User: Which surface does this minibinder cover on its target, a kinase-like domain-containing protein from Rhizophagus clarus, or possibly one domain of it?

Target: MNSLAICYYWGKGTVKNLGKAFQWYQKAAENNYVDAMFILGVCYYLGNGTEKNLEKAVYWYQRAAEKNHINAMSILANCYENGEGIEKNLEKAFHWYQRAAEKDNKKAMNGLTKCYYNGEETEKDLEKAFYWHQKAAENGSVSSMQSLASLYHNGEGIEKDLEKAFNWYQKAAE

Starting binder: SPSRRRRRRLIPEIEKAEKEAEKIYKEGLKELLKKSGLSPDFDLDDVDFNSDDDLRLLAEARAIKFAANAPVFELEEELAQ

The two are predicted to dock like this:
């Protein structure tokens, strides 16, 4: 009945025992509760309730990502991209960005844009970079709206179109 | 069969608990966002993974969701017996 309420101690105004909250999230993660896997990963990343340990953070992000936790997919891709808590691996970063982007995660769409634009772990493909940049903008990414406007303004990877550039700059300002 | 009786009893309770959990989560998330100085419409996909504060916010949102689903988790464990 109240065993899981103890797990909510993290972040409440009267939290007295981060270590106790950590232990409950650990138990829940071991019982395959996906949000607990993600929370446990962040606990290890920040050193909240446990000693900071980036390798264990990545392990739990990976467990959550394998269970379709979208934020975990994107964070795991970022960890592979930067070699944080795991050996840098751009192929695996691309894989996890692709899976998260297919689930409409804006950060993953931007990750794919970068991969296709630079030709990292895939053939350089400005049309695909443009496609994913546009998808991120359509999903509300203001930074992607600004970048897309710049691409239309300069004609990079798409025919120059100053009217479309203006429209995207205007939408980014709204 | 005891298993069939347990399923017949517990499935409606789980569905009710799920609806209540969603309500509790939405209210808790709005409170978290307000406390953090953010719009109630703030998109958690916009958190910066390189910001400790943003990661903490995301984990707190998931902790609220996990806590809101505590009754669902307990009923699902009973169902699995």
């Amino acid at each position: 009945m109240n065993s899981l309420a103890i797990c909510y101690y993290w972040g409440k105004g009267t939290v007295k025992n981060l270590g106790k909250a950590f232990q409950w999230y650990q138990k829940a993660a071991e019982n395959n509760y996906v949000d607990a896997m993600f929370i446990l990963g962040v606990c290890y990343y920040l050193g909240n309730g446990t000693e900071k340990n980036l390798e264990k953070a990545v392990y739990w992000y990976q467990r959550a990502a394998e269970k379709n936790h979208i934020n975990a997919m994107s964070i795991l891709a970022n960890c592979y991209e930067n070699g944080e808590g795991i050996e840098k691996n751009l192929e695996k970063a691309f894989h996890w960005y692709q899976r998260a982007a297919e689930k409409d995660n804006k950060k993953a769409m931007n990750g794919l844009t970068k991969c296709y634009y630079n030709g990292e772990e895939t053939e350089k493909d400005l049309e695909k970079a443009f496609y994913w940049h546009q998808k991120a903008a359509e999903n509300g990414s203001v930074s992607s709206m600004q970048s897309l406007a710049s691409l239309y303004h300069n004609g990079e990877g798409i025919e120059k179109d100053l009217e479309k550039a203006f429209n995207w700059y205007q939408k980014a300002a709204e | 069969s005891p298993s069939r009786r347990r399923r017949r009893r517990l499935i409606p309770e789980i569905e009710k608990a799920e609806k209540e959990a969603e309500k509790i989560y939405k209210e808790g998330l709005k409170e978290l966002l307000k406390k953090s100085g953010l719009s109630p419409d703030f998109d958690l996909d916009d958190v910066d993974f390189n910001s400790d504060d943003d990661l903490r916010l995301l984990a707190e949102a998931r902790a609220i969701k996990f806590a809101a689903n505590a009754p669902v988790f307990e009923l699902e464990e009973e169902l699995a017996q």

Advisor: It covers a mostly helical face, running from the target's Tyr25 and Tyr33 past Phe38, Val42 and Leu46 to Ile75, Lys106 and Lys107. The binder lays its second helix along this face, and the preceding loop reaches the lysines. All structures and outcomes here come from computed predictions of the interface, not from measured affinities.

User: Starting from that binder, what happens with leucine in place of Asp45 and threonine in place of Phe66?

Advisor: Predicted affinity is far lower, and the mutant has no reliable pose. Originally, Asp45 hydrogen-bonds to the target's Asn71, while Phe66 nestles among its Cys7, Tyr25, Ala28, Tyr33 and Ala36. Threonine may be too small for that pocket, though either mutation could be responsible.

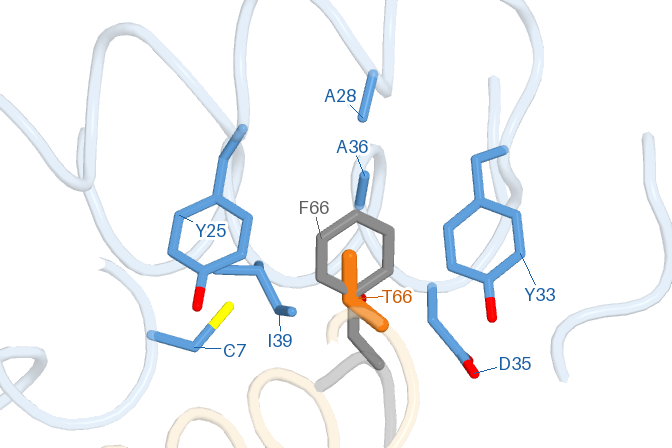
Threonine in place of Phe66 near Tyr25, Ala28 and Tyr33, with the old side chain gray, the new one orange and target residues blue. Only one of the repeated predictions is pictured each time, with dashes for its possible hydrogen bonds; the text counts only contacts that most of the models share.

User: What about tyrosines in place of Phe49 and Phe73?

Advisor: The pair is predicted to boost binding, so this becomes the working design. Tyr49, in the loop, keeps the target's Ser74, Ile75 and Lys107 but loses Asn78, and Tyr73 still meets its Tyr33. Hydroxyl groups may suit these partly polar surroundings, but the contacts reveal no clear cause.

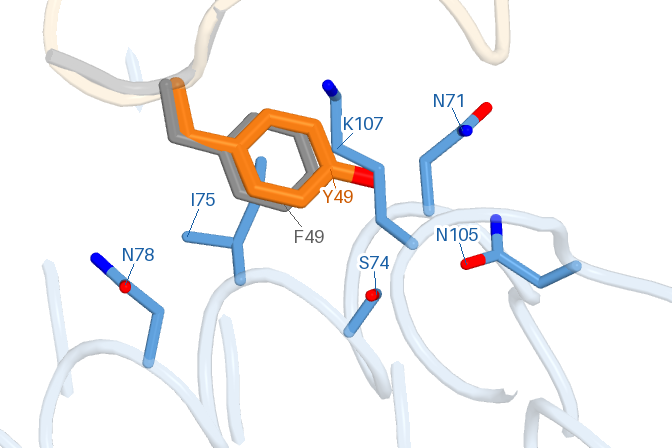
Tyrosine in place of Phe49, with the target's Ser74, Ile75 and Lys107.

User: And serine in place of Asp45, valine in place of Asp52 and phenylalanine in place of Leu55?

Advisor: Predicted affinity decreases sharply. The old residues meet the target's Asn71, Leu46 and Tyr45 respectively, but the mutant cannot be placed with confidence, so the cause stays open.

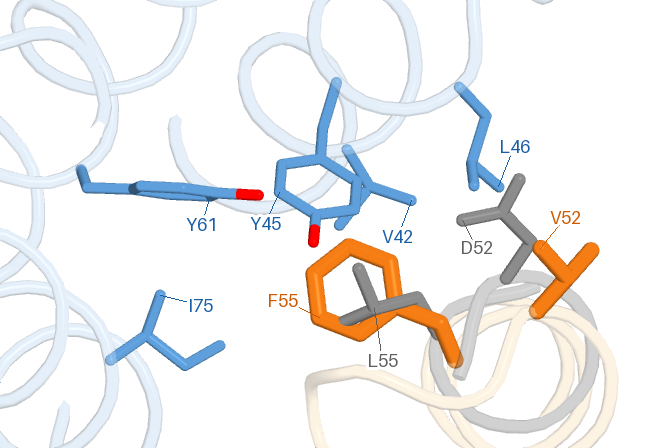
Phenylalanine in place of Leu55 and valine in place of Asp52, near the target's Tyr45 and Leu46.

User: How do tyrosine in place of Asp46 and methionine in place of Tyr73 fare?

Advisor: Predicted affinity is lower. Tyr46 touches the target's Lys106 and hydrogen-bonds to its Ser141 backbone, but gives up the salt bridge to that lysine. The binder's Asp45 leaves Asn71 to form one instead. Met73 still meets the target's Tyr33, though losing ring-to-ring packing may cost something.

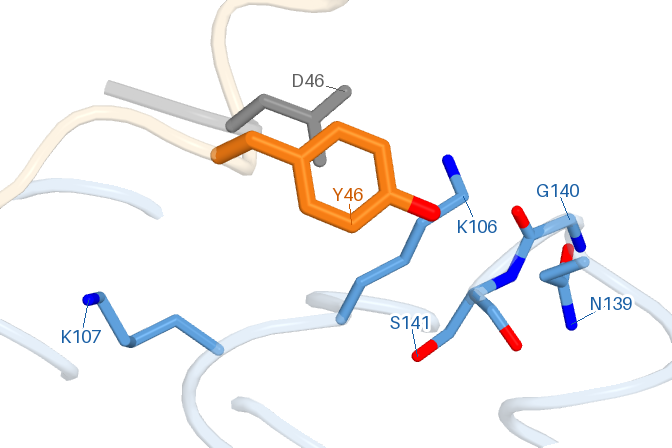
Tyrosine in place of Asp46, beside the target's Lys106 and Ser141.

User: Suppose it has serine in place of Asp46, phenylalanine in place of Leu55 and methionine in place of Arg62.

Advisor: These are predicted to diminish binding greatly. Ser46 loses the salt bridge to the target's Lys106, and Met62 stays against its Phe38 and Ile39 without arginine's hydrogen bond to Asn71. Phe55 touches more of the target, yet its bulk may disturb the helix, since the binder's Asp52 slips off Leu46.

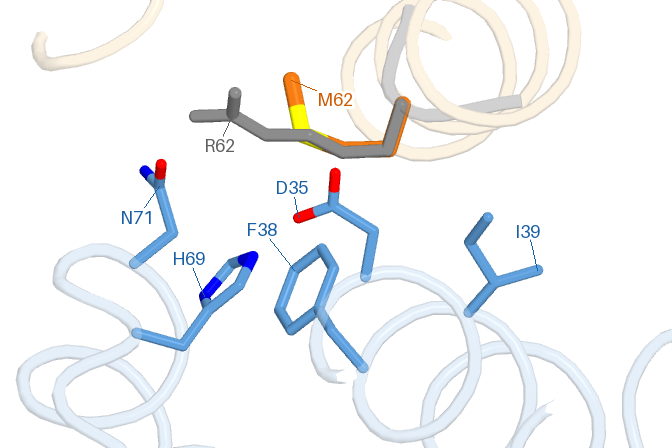
Methionine in place of Arg62, near the target's Phe38, Ile39 and Asn71.

User: What of threonine in place of Tyr49, histidine in place of Leu58 and isoleucine in place of Ala70?

Advisor: Predicted affinity is much lower, with no dependable binding arrangement. Removing Tyr49's ring from the target's Ile75, putting a polar group by its Phe38, or adding bulk where Ala70 grazes its Leu4 could each contribute.

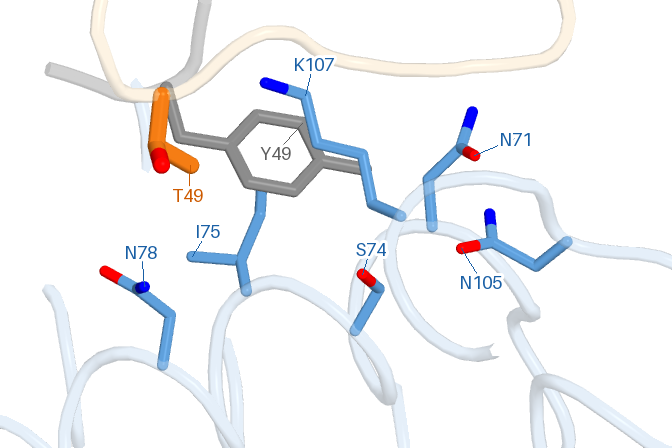
Threonine in place of Tyr49, with the target's Ser74, Ile75 and Lys107.

User: And histidine in place of Tyr49, with lysine in place of Glu74?

Advisor: Predicted affinity decreases. His49 keeps the same target neighbours, while Lys74 loses glutamate's faint touch on the target's Asn2. The smaller ring may pack less well, but the contacts hardly explain the drop.

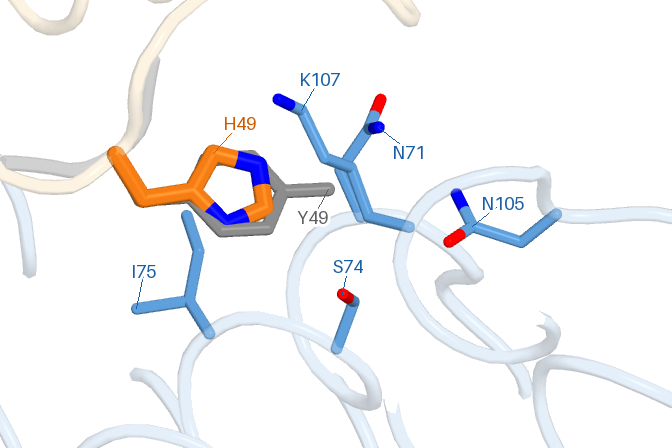
Histidine in place of Tyr49, by the target's Ser74, Ile75 and Lys107.

User: What comes of arginine in place of Tyr49, valine in place of Asp52 and isoleucine in place of Glu60?

Advisor: A large decrease in predicted affinity, and an uncertain pose. The old residues rest on the target's Ile75, Leu46 and Trp10 respectively. Arginine might be repelled by the target's Lys107, although the mutations cannot be separated.

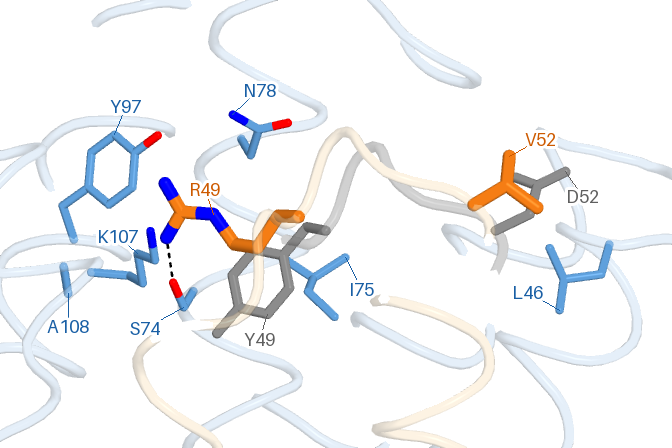
Arginine in place of Tyr49 and valine in place of Asp52, with the target's Leu46, Ile75 and Lys107.

User: How about tyrosine in place of Asp45 and leucine in place of Ala59?

Advisor: Predicted affinity is far lower, and the binder sits differently. Tyr45 loses the hydrogen bond to the target's Asn71 and finds no lasting partner. Ala59 fits against the target's Trp10 and Val42, whereas Leu59 meets Val42, Cys43, Leu46 and Asn48, suggesting that extra bulk displaces the helix.

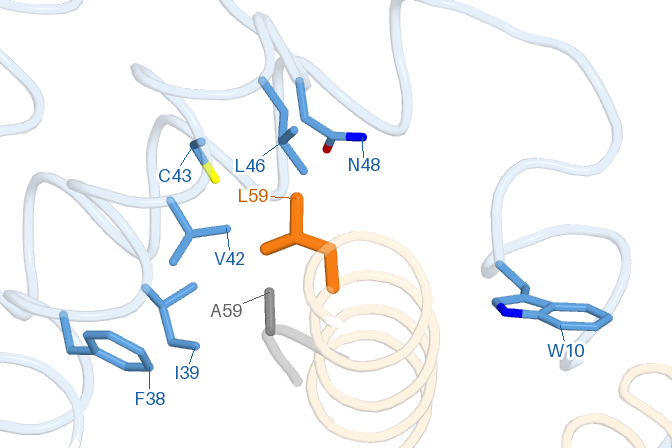
Leucine in place of Ala59, near the target's Trp10, Val42 and Leu46.

User: Take tyrosine in place of Arg56, valine in place of Leu58 and aspartate in place of Arg62.

Advisor: That combination is predicted to diminish binding severely. Tyr56 broadens its contacts beyond the target's Leu46, but Val58 no longer reaches its Asn71. Asp62 trades a hydrogen bond to Asn71 for one to His69 and lies near the target's Asp35, where like charges probably repel.

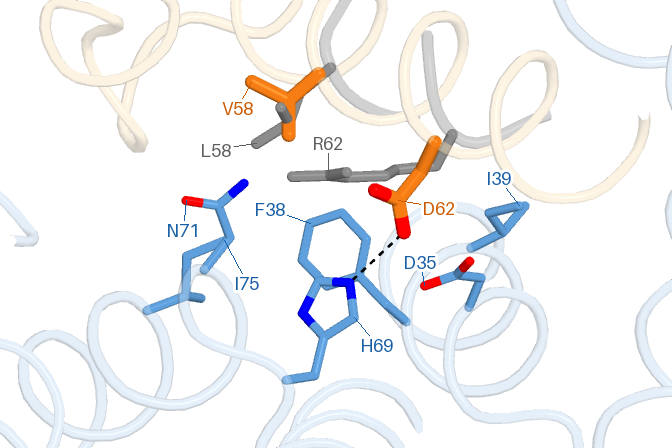
Aspartate in place of Arg62 and valine in place of Leu58, near the target's Asp35, Phe38 and His69.

User: What about glutamate in place of Tyr49 and alanine in place of Ile64?

Advisor: Predicted affinity is lower. Glu49 hydrogen-bonds to the target's Ser74 and keeps Ile75 but loses Lys107, while Ala64 falls short of its Tyr8, which isoleucine touches. The new bond apparently cannot repay the lost packing.

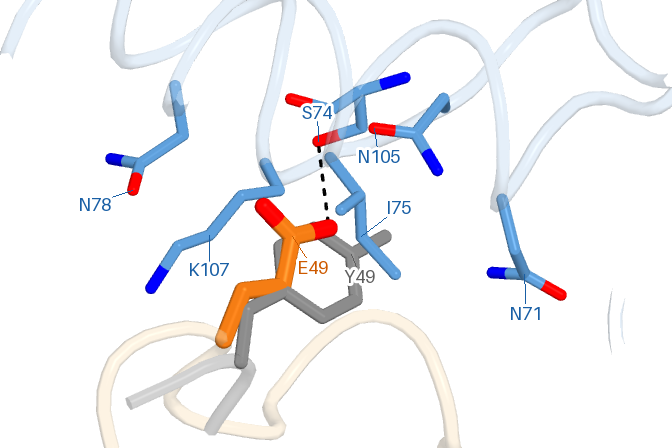
Glutamate in place of Tyr49, with the target's Ser74, Ile75 and Lys107.

User: And histidine in place of Tyr49, lysine in place of Arg56 and valine in place of Leu58?

Advisor: Predicted affinity decreases. Lys56 adds the target's Trp10, but His49 retains only its Ile75 and Val58 only its Phe38. The binder's Asp46 also loses its salt bridge, so the loop seems to loosen.

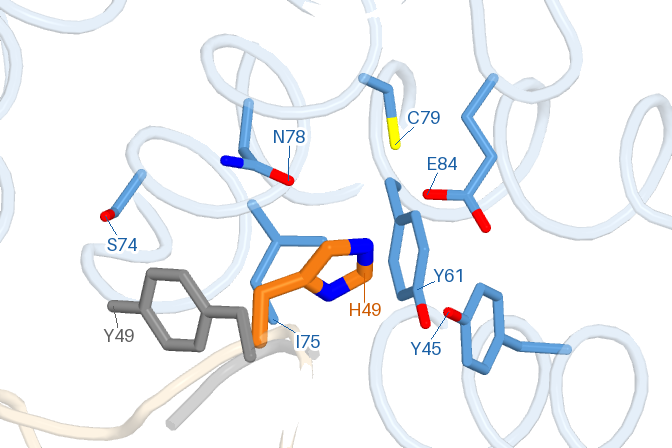
Histidine in place of Tyr49, near the target's Ser74, Ile75 and Asn78.

User: What happens with histidine in place of Asp52, glycine in place of Phe66 and asparagine in place of Glu77?

Advisor: Predicted affinity decreases steeply. His52 and Asn77 keep their predecessors' contacts, but Gly66 merely brushes the target's Asp35, vacating the pocket by its Tyr25, Ala28 and Tyr33. That lost burial is the likeliest cause, and glycine may also weaken the helix.

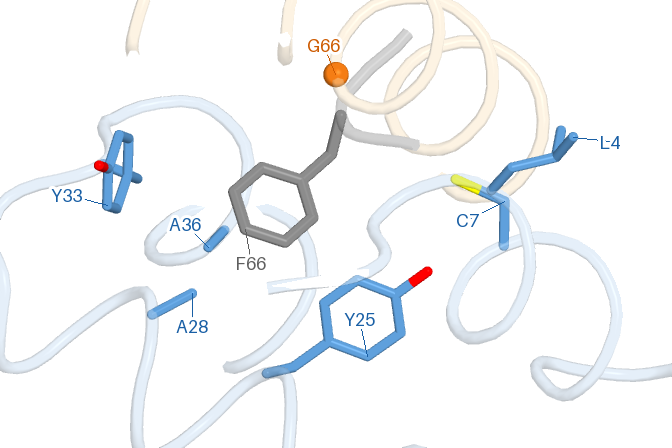
Glycine in place of Phe66, with the target's Tyr25, Ala28 and Tyr33.

User: How do leucine in place of Arg56 and tyrosine in place of Leu58 fare?

Advisor: They are predicted to diminish binding substantially. Leu56 stays on the target's Leu46. Tyr58 remains against its Phe38 and hydrogen-bonds to Asn71, but the binder's Asp45 and Arg62 lose their bonds there, with Arg62 now pairing with Asp35. The ring may crowd this spot.

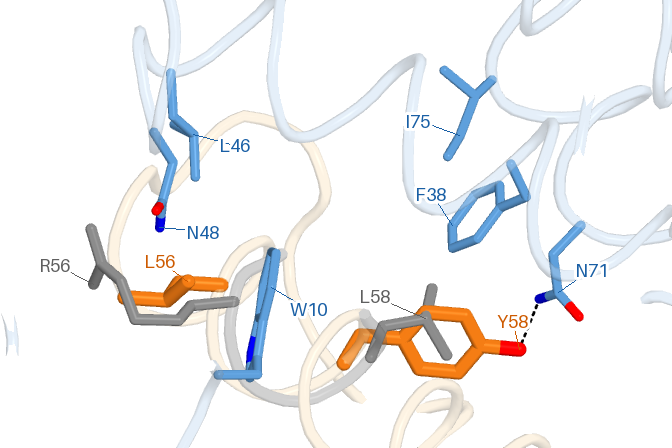
Tyrosine in place of Leu58 and leucine in place of Arg56, near the target's Phe38, Leu46 and Asn71.

User: And glycine in place of Ala70, with isoleucine in place of Glu74?

Advisor: Predicted affinity is essentially unchanged, so the working design stays. Only glancing contacts with the target's Leu4 and Asn2 vanish at these positions, which seem peripheral. The binder's Asp45 also loses its bond to Asn71, at little apparent cost.

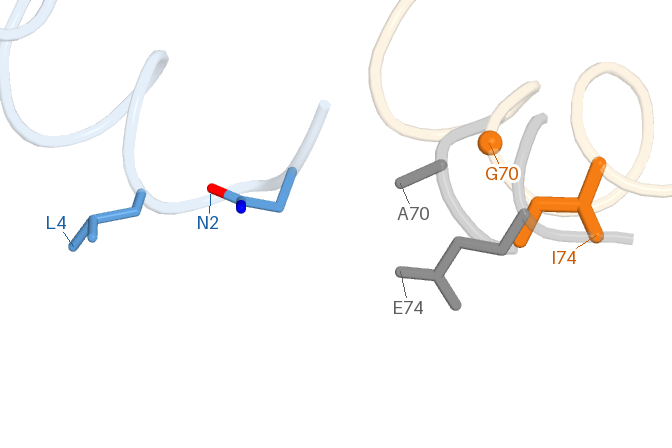
Isoleucine in place of Glu74 and glycine in place of Ala70, with the target's Asn2 and Leu4.

User: What of leucine in place of Tyr49, serine in place of Ala59 and arginine in place of Tyr73?

Advisor: Predicted affinity is lower. Leu49 loses the target's Lys107, Ser59 keeps its Val42 but not Trp10, and Arg73 stays on its Tyr33. Giving up the aromatic rings may be the cost.

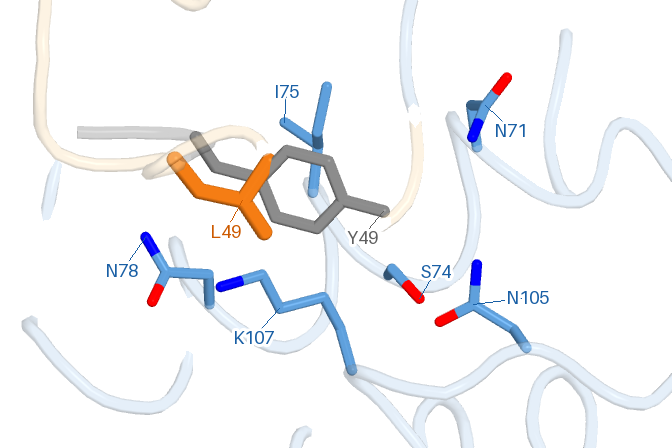
Leucine in place of Tyr49, by the target's Ser74, Ile75 and Lys107.

User: Suppose it has glutamine in place of Arg56, serine in place of Ala59 and threonine in place of Arg62.

Advisor: Predicted affinity increases, making this the working design. Gln56 keeps the target's Leu46 and adds a hydrogen bond to its Asn48, while Ser59 rests on Val42 alone. Thr62 gives up the bond to Asn71 but packs against Asp35, Phe38 and Ile39, and the binder's Lys65 gains a salt bridge to Asp35. These new polar pairings may help, though no mutation earns the credit alone.

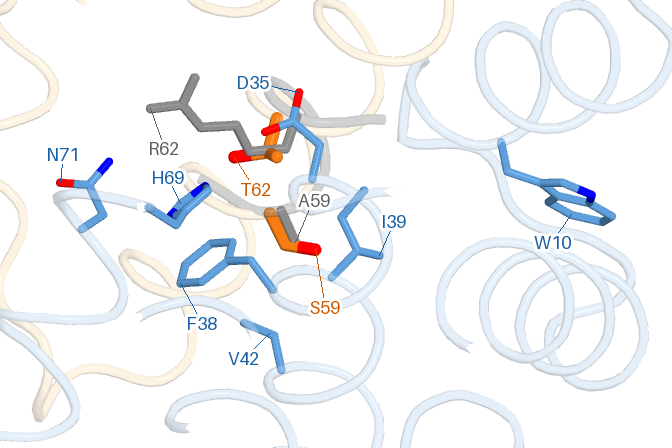
Threonine in place of Arg62 and serine in place of Ala59, near the target's Asp35, Phe38 and Val42.

User: From there, what about tyrosine in place of Leu55 and phenylalanine in place of Leu58?

Advisor: Predicted affinity is much lower. Both rings reach the target's Ile75, and Tyr55 hydrogen-bonds to its Tyr61, but the binder's Thr62 and Lys65 lose hold of Asp35. The extra bulk plausibly shifts the helix.

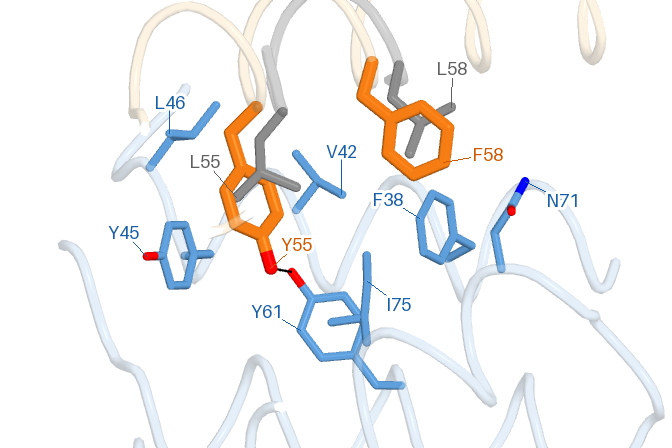
Tyrosine in place of Leu55 and phenylalanine in place of Leu58, near the target's Phe38, Tyr61 and Ile75.

User: Which design comes out best overall?

Advisor: The one carrying Tyr49, Gln56, Ser59, Thr62 and Tyr73, whose predicted affinity is far higher than the starting binder's and whose interface is modelled confidently.

Final binder: SPSRRRRRRLIPEIEKAEKEAEKIYKEGLKELLKKSGLSPDFDLDDVDYNSDDDLQLLSEATAIKFAANAPVYELEEELAQ

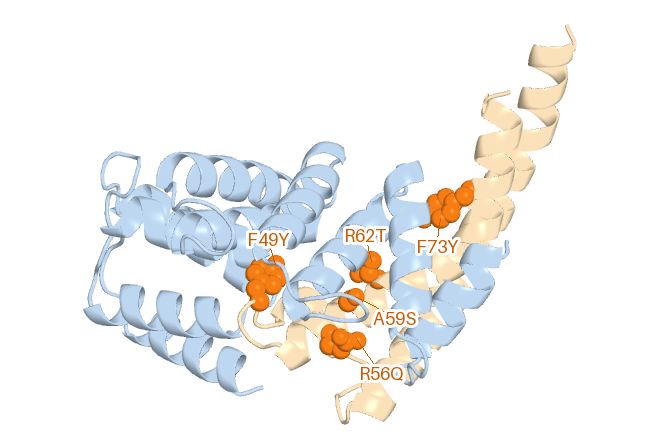
The final complex, with the target pale blue, the binder pale orange and side chains that differ from the start as orange spheres.

User: So what does this target want from a binder?

Advisor: The predictions favor aromatic anchors: Phe66 in the pocket by the target's Tyr25, Ala28 and Tyr33, and Tyr49 across its Ser74, Ile75 and Lys107. Between them, they favor leucines at binder positions 55 and 58, a small residue at 59 and threonine at 62, covering the target's Phe38, Ile39, Val42 and Tyr45. Around that core, the binder's Asp43 and Asp46 pair with Lys106, Gln56 with Asn48, Lys65 with Asp35, and Tyr73 rests on Tyr33.

Since mutations come in groups, these preferences are inferences. The predictions argue against shrinking either anchor, putting rings at 55 or 58, enlarging 59 to leucine, or placing negative charge beside the target's Asp35.